Side-chain swaps in a minibinder against a WXG100 protein

The target is a WXG100 family protein from Mycobacteriaceae, one of the small helical proteins associated with type VII secretion.

Target sequence: MPDKLSVDTDALTQSATKVTRHGDNLHASHTTASTRISGAEGGWAGASGEALANRVAKWNTRTTELVTNIGDHAQGMHTSATGFTTNEQQSGDELREIASQLPNST

The site is a long helical face that mixes hydrophobic side chains with polar and charged ones. The binder has 89 residues and lays two helices, joined by a short loop, along that face.

Starting binder sequence: DYDEKLFSKLKKAFDGLSVAEKNQKDMVKDLKDLIDDVDDNDDLSDDTKDFLKSIFKDLIKDLKIYLKDVSDLMKDIKKLMKKVKKLIN

Predicted starting complex, target first:
Amino acid sequence: MPDKLSVDTDALTQSATKVTRHGDNLHASHTTASTRISGAEGGWAGASGEALANRVAKWNTRTTELVTNIGDHAQGMHTSATGFTTNEQQSGDELREIASQLPNST
Amino acid sequence: DYDEKLFSKLKKAFDGLSVAEKNQKDMVKDLKDLIDDVDDNDDLSDDTKDFLKSIFKDLIKDLKIYLKDVSDLMKDIKKLMKKVKKLIN
């Protein structure tokens, strides 16, 4: 049965990978849609065209913020997984030091 | 002729938004499933459960705003497509 530290570390790493992949997919689909919208805007003028451009600009800004937030969360999960690993290594070093201080039964 | 080209560009834009909508609806579903999976995993520490669920819920909230924006853009483009379609006919 795996211990909770190993399960926690695996879950954090797997979640970070999945969230990163979703962020990449979001960025790619957004870029495609935004480019296609820009290509069509040139053919539609007037108040309807201006309102559409404003909505597109807000959408682009919010999407940039979203992609950044996704990346920050993925990094946070990786950092948490790394912190668990560092704590495990430090605990192992402390036990070895304690063991080296004990009298040997040779 | 050039009206047909404009309709084609609008349709490509609509289709691109439709793909983005589907992809992000799938992401919302995945995040909801991940919340349930985390809740049901008795091998996870409470701290890790709280951390992951908080992140997944925050992302769902932001994705719902994105989906609203995409839905509104799709409606606007659909209206333009209908107007251009009338000029062709």

Every structure and outcome here is a computed view of the interface, not a laboratory measurement. Each swap is made in the binder, and each trial is compared with the baseline, meaning the best design up to that point.

Trial 1, L59->Y, is predicted to destabilize the complex severely. L59, on the binder's second helix, nestles against target V19, I70 and H73. With tyrosine there is no reliable binding arrangement, which suggests that this largely nonpolar spot cannot take a bigger ring tipped with a hydroxyl.

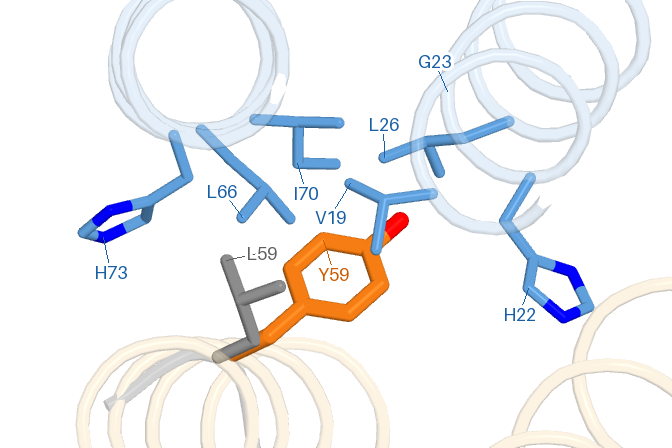
L59->Y near target V19, I70 and H73, with the old side chain gray, the new one orange and target residues blue. Throughout, dashed lines are the polar contacts of just the one model drawn; some don't hold up in repeat predictions, and the text doesn't count them.

Trial 2, K9->D, gives a large predicted loss. The lysine, on the first helix, rests on target A40, whereas the aspartate hydrogen-bonds to target S80 in a shifted complex. Binder L10 also loses target A40, and binder K12 and A13 lose target R36. A short acid probably cannot replace the packing of lysine's long stem.

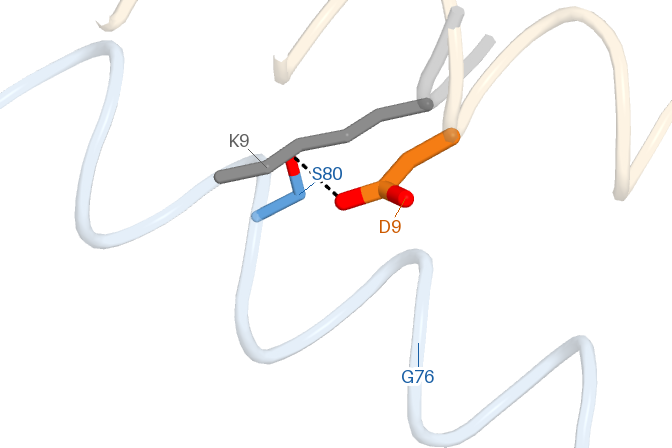
K9->D with target G76 and S80.

Trial 3, Y66->N, is predicted to be very damaging. The second-helix tyrosine lies against target L26, W59, T63 and L66, and the asparagine variant cannot be placed with confidence. A small neutral amide offers much less surface, though this alone does not show that a ring is required.

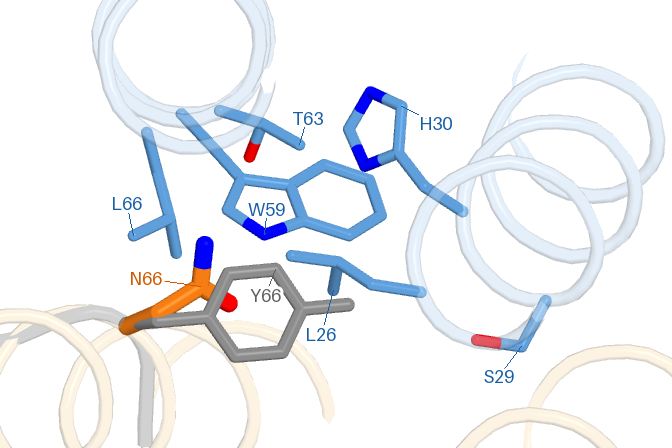
Y66->N with target L26, W59, T63 and L66.

In trial 4, N23->F is predicted to destabilize the complex strongly. The asparagine, on the first helix, only grazes target S29, and with phenylalanine no dependable complex emerges. A rigid, nonpolar ring may be a poor neighbor for that serine.

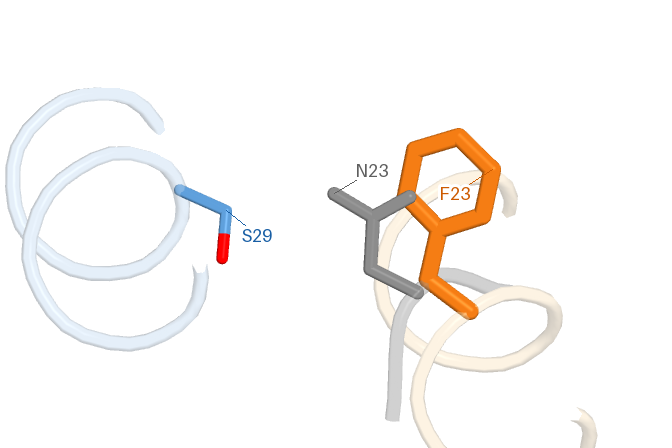
N23->F beside target S29.

Trial 5, G16->K, is a predicted loss. The first-helix glycine just brushes target A33 and R36. Lysine finds no lasting partner and the binder docks differently, perhaps because a long positive side chain is crowded here or repelled by the arginine.

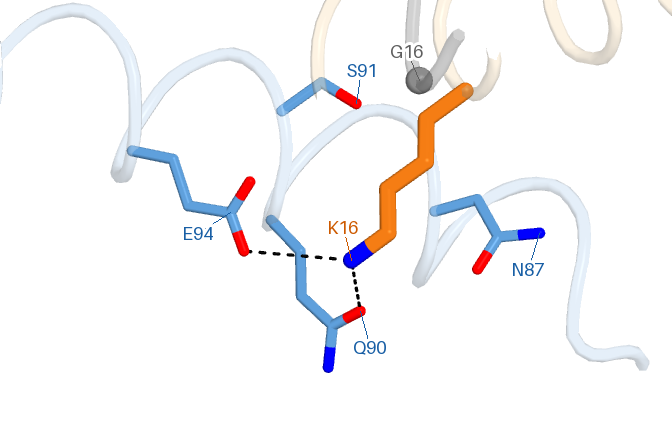
G16->K with target N87, Q90, S91 and E94.

Trial 6, I55->L, brings a large predicted loss. The isoleucine, on the second helix, presses against target H73 and M77, while the leucine variant has no well-defined placement. The two residues differ only in branching, and the contacts do not explain so large an effect.

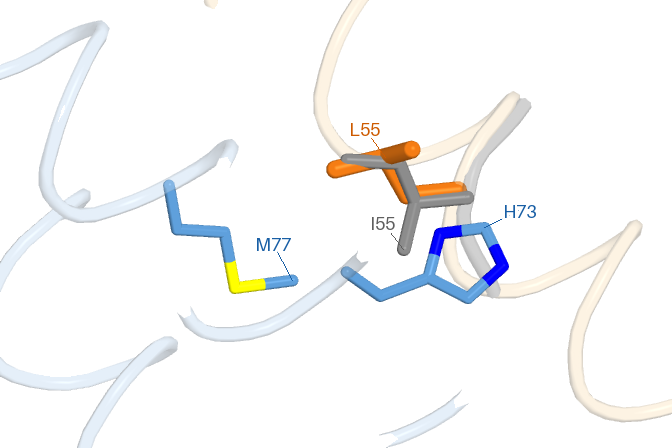
I55->L with target H73 and M77.

Trial 7 combines L17->I, I55->L and D72->F, and is predicted to be highly damaging. In the baseline, L17 meets target A33, I37 and W59, I55 meets target H73 and M77, and D72 forms a salt bridge with target R55. The variant yields no trustworthy interface. Since I55->L is already costly alone, the other swaps cannot be judged.

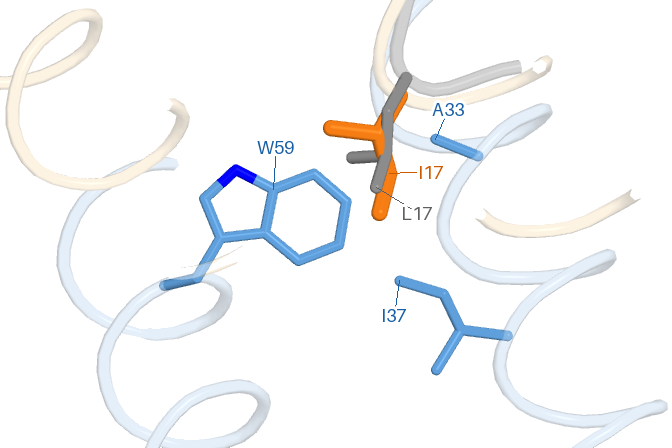
L17->I with target A33, I37 and W59.

In trial 8, L34->F, L73->A and K83->L together are predicted to destabilize the complex greatly. Binder L34 leans on target K18, binder L73 covers target R55, V56 and W59, and binder K83 has no consistent partner. The variant's placement is uncertain. Alanine may leave a hollow in a hydrophobic patch, but its effect is not isolated.

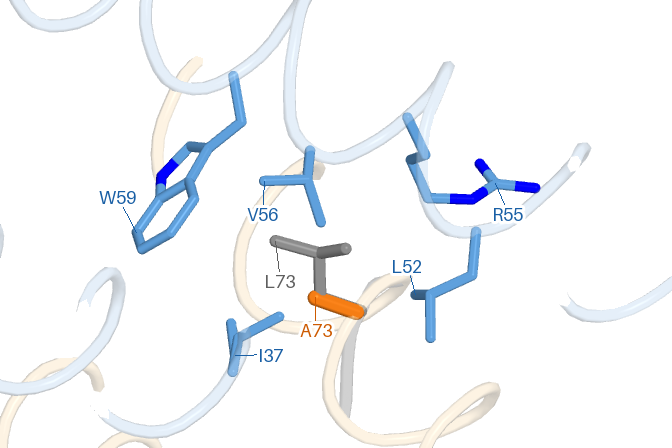
L73->A with target R55, V56 and W59.

Trial 9, L63->S, is predicted to stabilize the complex and enters the baseline. Both side chains at this second-helix position only skim target L66, so the local contact does not explain the gain. Elsewhere, binder Q24 moves from target L26 to L66, binder M27 reaches target I70, and binder L59 adds target N69, while binder D69 and V70 leave target W59. The smaller residue may let the helices settle differently.

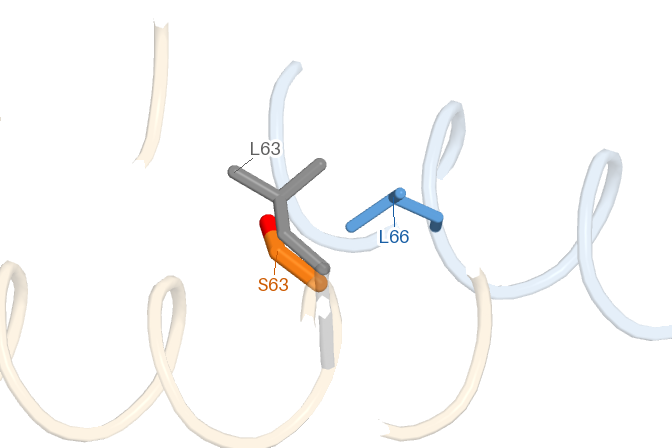
L63->S beside target L66.

Trial 10 makes Y2->F, F56->W and L73->V, for a large predicted loss. The binder docks another way: position 2 goes from the edge of target G42 and G43 to S91, position 56 from target S15 to I37, V56 and W59, and position 73 from target V56 and W59 to S15 and V19. With so much rearranged, no single swap can be blamed.

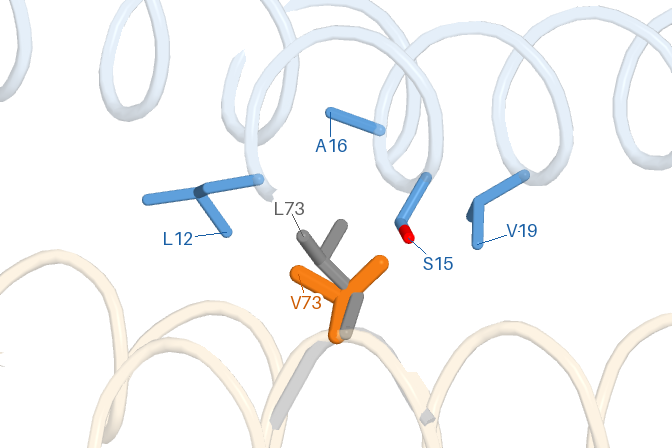
L73->V with target L12, S15, A16 and V19.

Trial 11, Y66->W, is predicted to be severely damaging. The baseline tyrosine hydrogen-bonds to target W59 and also contacts target L26, R62, T63 and L66. Tryptophan ends up against target V19, H22 and G23 in a different arrangement, bonding to the backbone of V19. The double ring is plausibly too bulky for the original space.

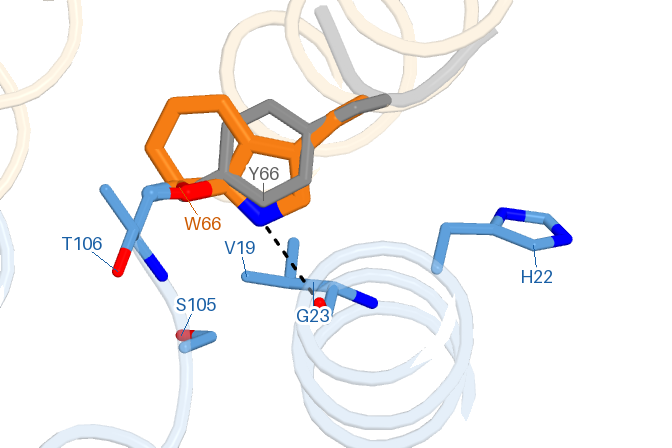
Y66->W with target V19, H22 and G23.

Trial 12, with T48->V, D58->S and D72->K, is a large predicted loss. The original second-helix residues make polar links: T48 to target D8, D58 to target N69 and H73, and D72 to target R55. In the repositioned binder, valine meets target W44, serine has no regular contact, and lysine hardly reaches target S15. Lost hydrogen bonds and a reversed charge could each contribute.

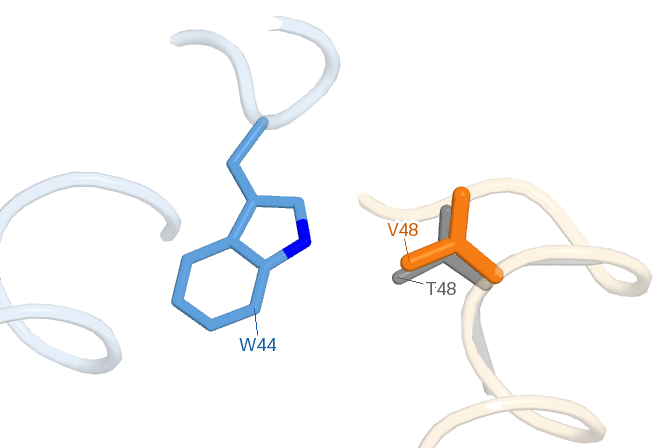
T48->V beside target W44.

In trial 13, L59->Q is predicted to destabilize the complex sharply. Leucine sits among target V19, N69, I70 and H73. In a different docking, glutamine hydrogen-bonds to target S29 and lies against target H30, A33 and W59. Taken with the tyrosine result, this suggests that the position needs a medium-sized, nonpolar side chain.

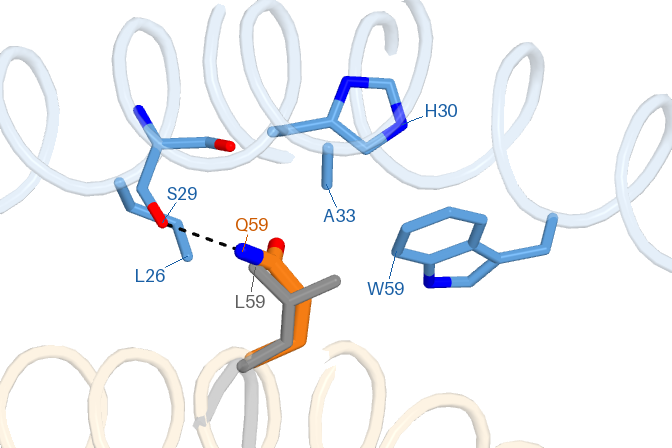
L59->Q with target S29, H30, A33 and W59.

Trial 14, Y2->F alone, gives a large predicted loss. The tyrosine, near the binder's N terminus, makes only glancing contact with target G42 and G43. Phenylalanine meets target R96 as the binder shifts, and binder Q24, D69 and D76 lose their packing against target L66, K58 and R55, respectively. Why the hydroxyl matters so much is unclear from the contacts.

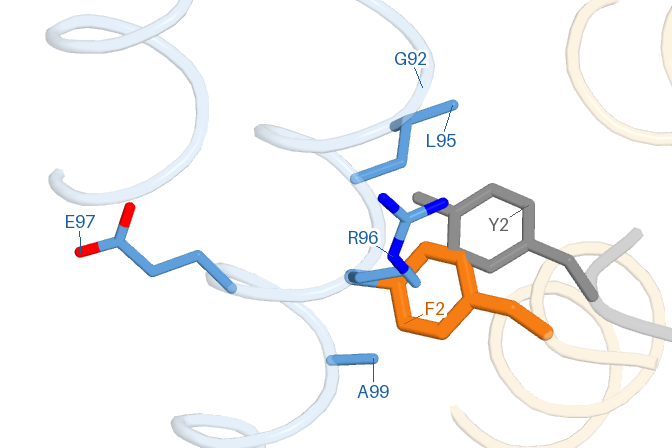
Y2->F with target L95, R96 and A99.

Trial 15, A20->V, is predicted to be advantageous and joins S63 in the baseline. Alanine, on the first helix, scarcely reaches target S29, whereas valine fits against it, apparently filling a small gap. Binder N23 gains a hydrogen bond to that serine, binder Y66 gains one to target T63, and binder Q24 returns from target L66 to L26.

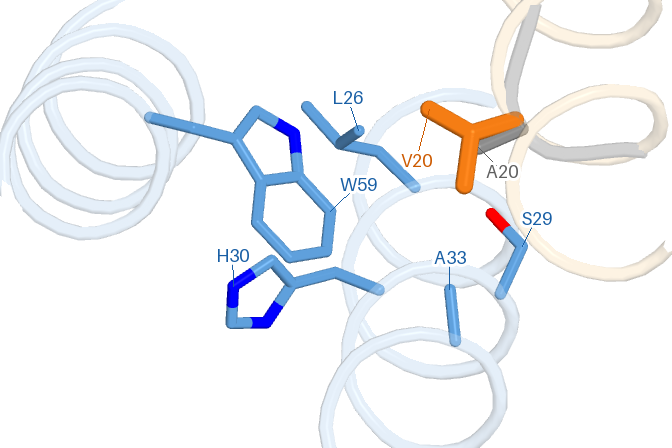
A20->V with target L26, S29, A33 and W59.

Trial 16 combines F56->Y, D62->E and Y66->D for a predicted gain, and all three second-helix swaps are carried forward. Y56 hydrogen-bonds to target S15, which phenylalanine only rested against. The longer E62 keeps the bond to target N69 and adds packing against target L66. D66 gives up the ring's contacts with target L26, W59 and R62, but bonds to both the side chain and backbone of target T63.

Elsewhere, binder V20 and D69 pick up target W59 and binder N23 bonds to the backbone of target N25, while binder L59 and D76 shed some packing. Better polar pairing may underlie the gain, though no swap can be credited alone. Position 66 can evidently do without a ring here, and the contrast with asparagine could reflect either the charge or the other swaps now present.

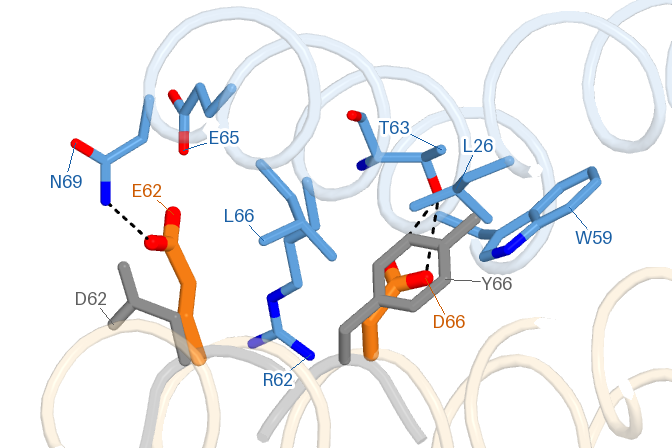
Y66->D and D62->E with target W59, T63, L66 and N69.

Trial 17, with N23->R, L31->F and I55->K, is predicted to be tolerated, with essentially no change, so the baseline stays. R23 keeps the backbone bond to target N25 but loses the bond to target S29. F31 makes fuller contact with target V19, and K55 retains target H73 but not M77. Binder L34 gains target S15, while the binder's loop trades target V7 for L12, loses a backbone bond to target D8 and brings its own D43 near that like charge. These changes may simply cancel.

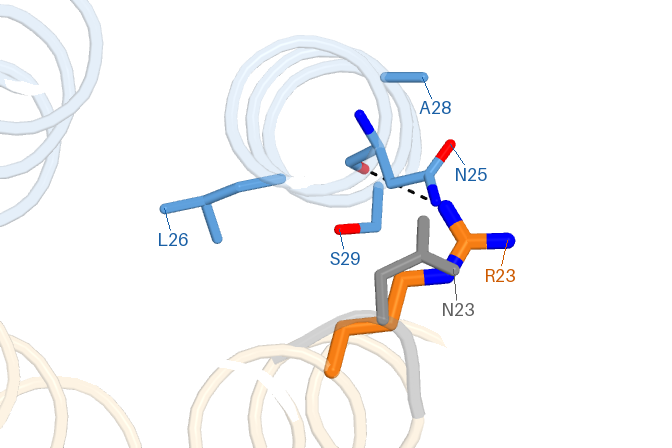
N23->R with target N25 and S29.

The best design is that of trial 16, carrying A20->V, F56->Y, D62->E, L63->S and Y66->D. It represents a large predicted gain over the start, and its interface is modelled with confidence.

Final binder sequence: DYDEKLFSKLKKAFDGLSVVEKNQKDMVKDLKDLIDDVDDNDDLSDDTKDFLKSIYKDLIKESKIDLKDVSDLMKDIKKLMKKVKKLIN

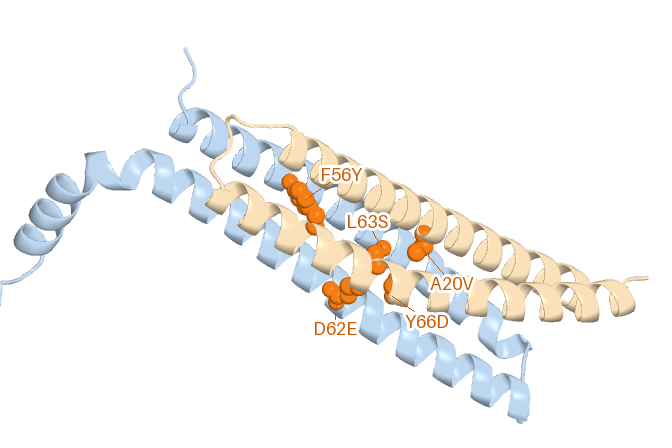
The final complex, with the target pale blue, the binder pale orange and side chains that differ from the start as orange spheres.

The predictions favor a binder with a closely fitted hydrophobic stripe: L17, V20, V70 and L73 around target W59, and F51, L52, I55 and L59 along target L12, I70, H73 and M77. Valine suits position 20 better than alanine, and leucine suits position 59 better than tyrosine or glutamine. Around the stripe they favor polar partners: binder S45 and T48 for target D8, binder D58 for target N69 and H73, and acids at 69, 72 and 76 for target R62 and R55. Binder Y56, E62 and D66 are favored as a set, bonding to target S15, N69 and T63, and a small serine is preferred at 63.

In the binder, they disfavor aspartate at 9, lysine at 16, phenylalanine at 23, and asparagine or tryptophan as lone swaps at 66. Even Y2->F and I55->L are predicted to be very damaging, so chemical similarity is a poor guide to what this interface will accept.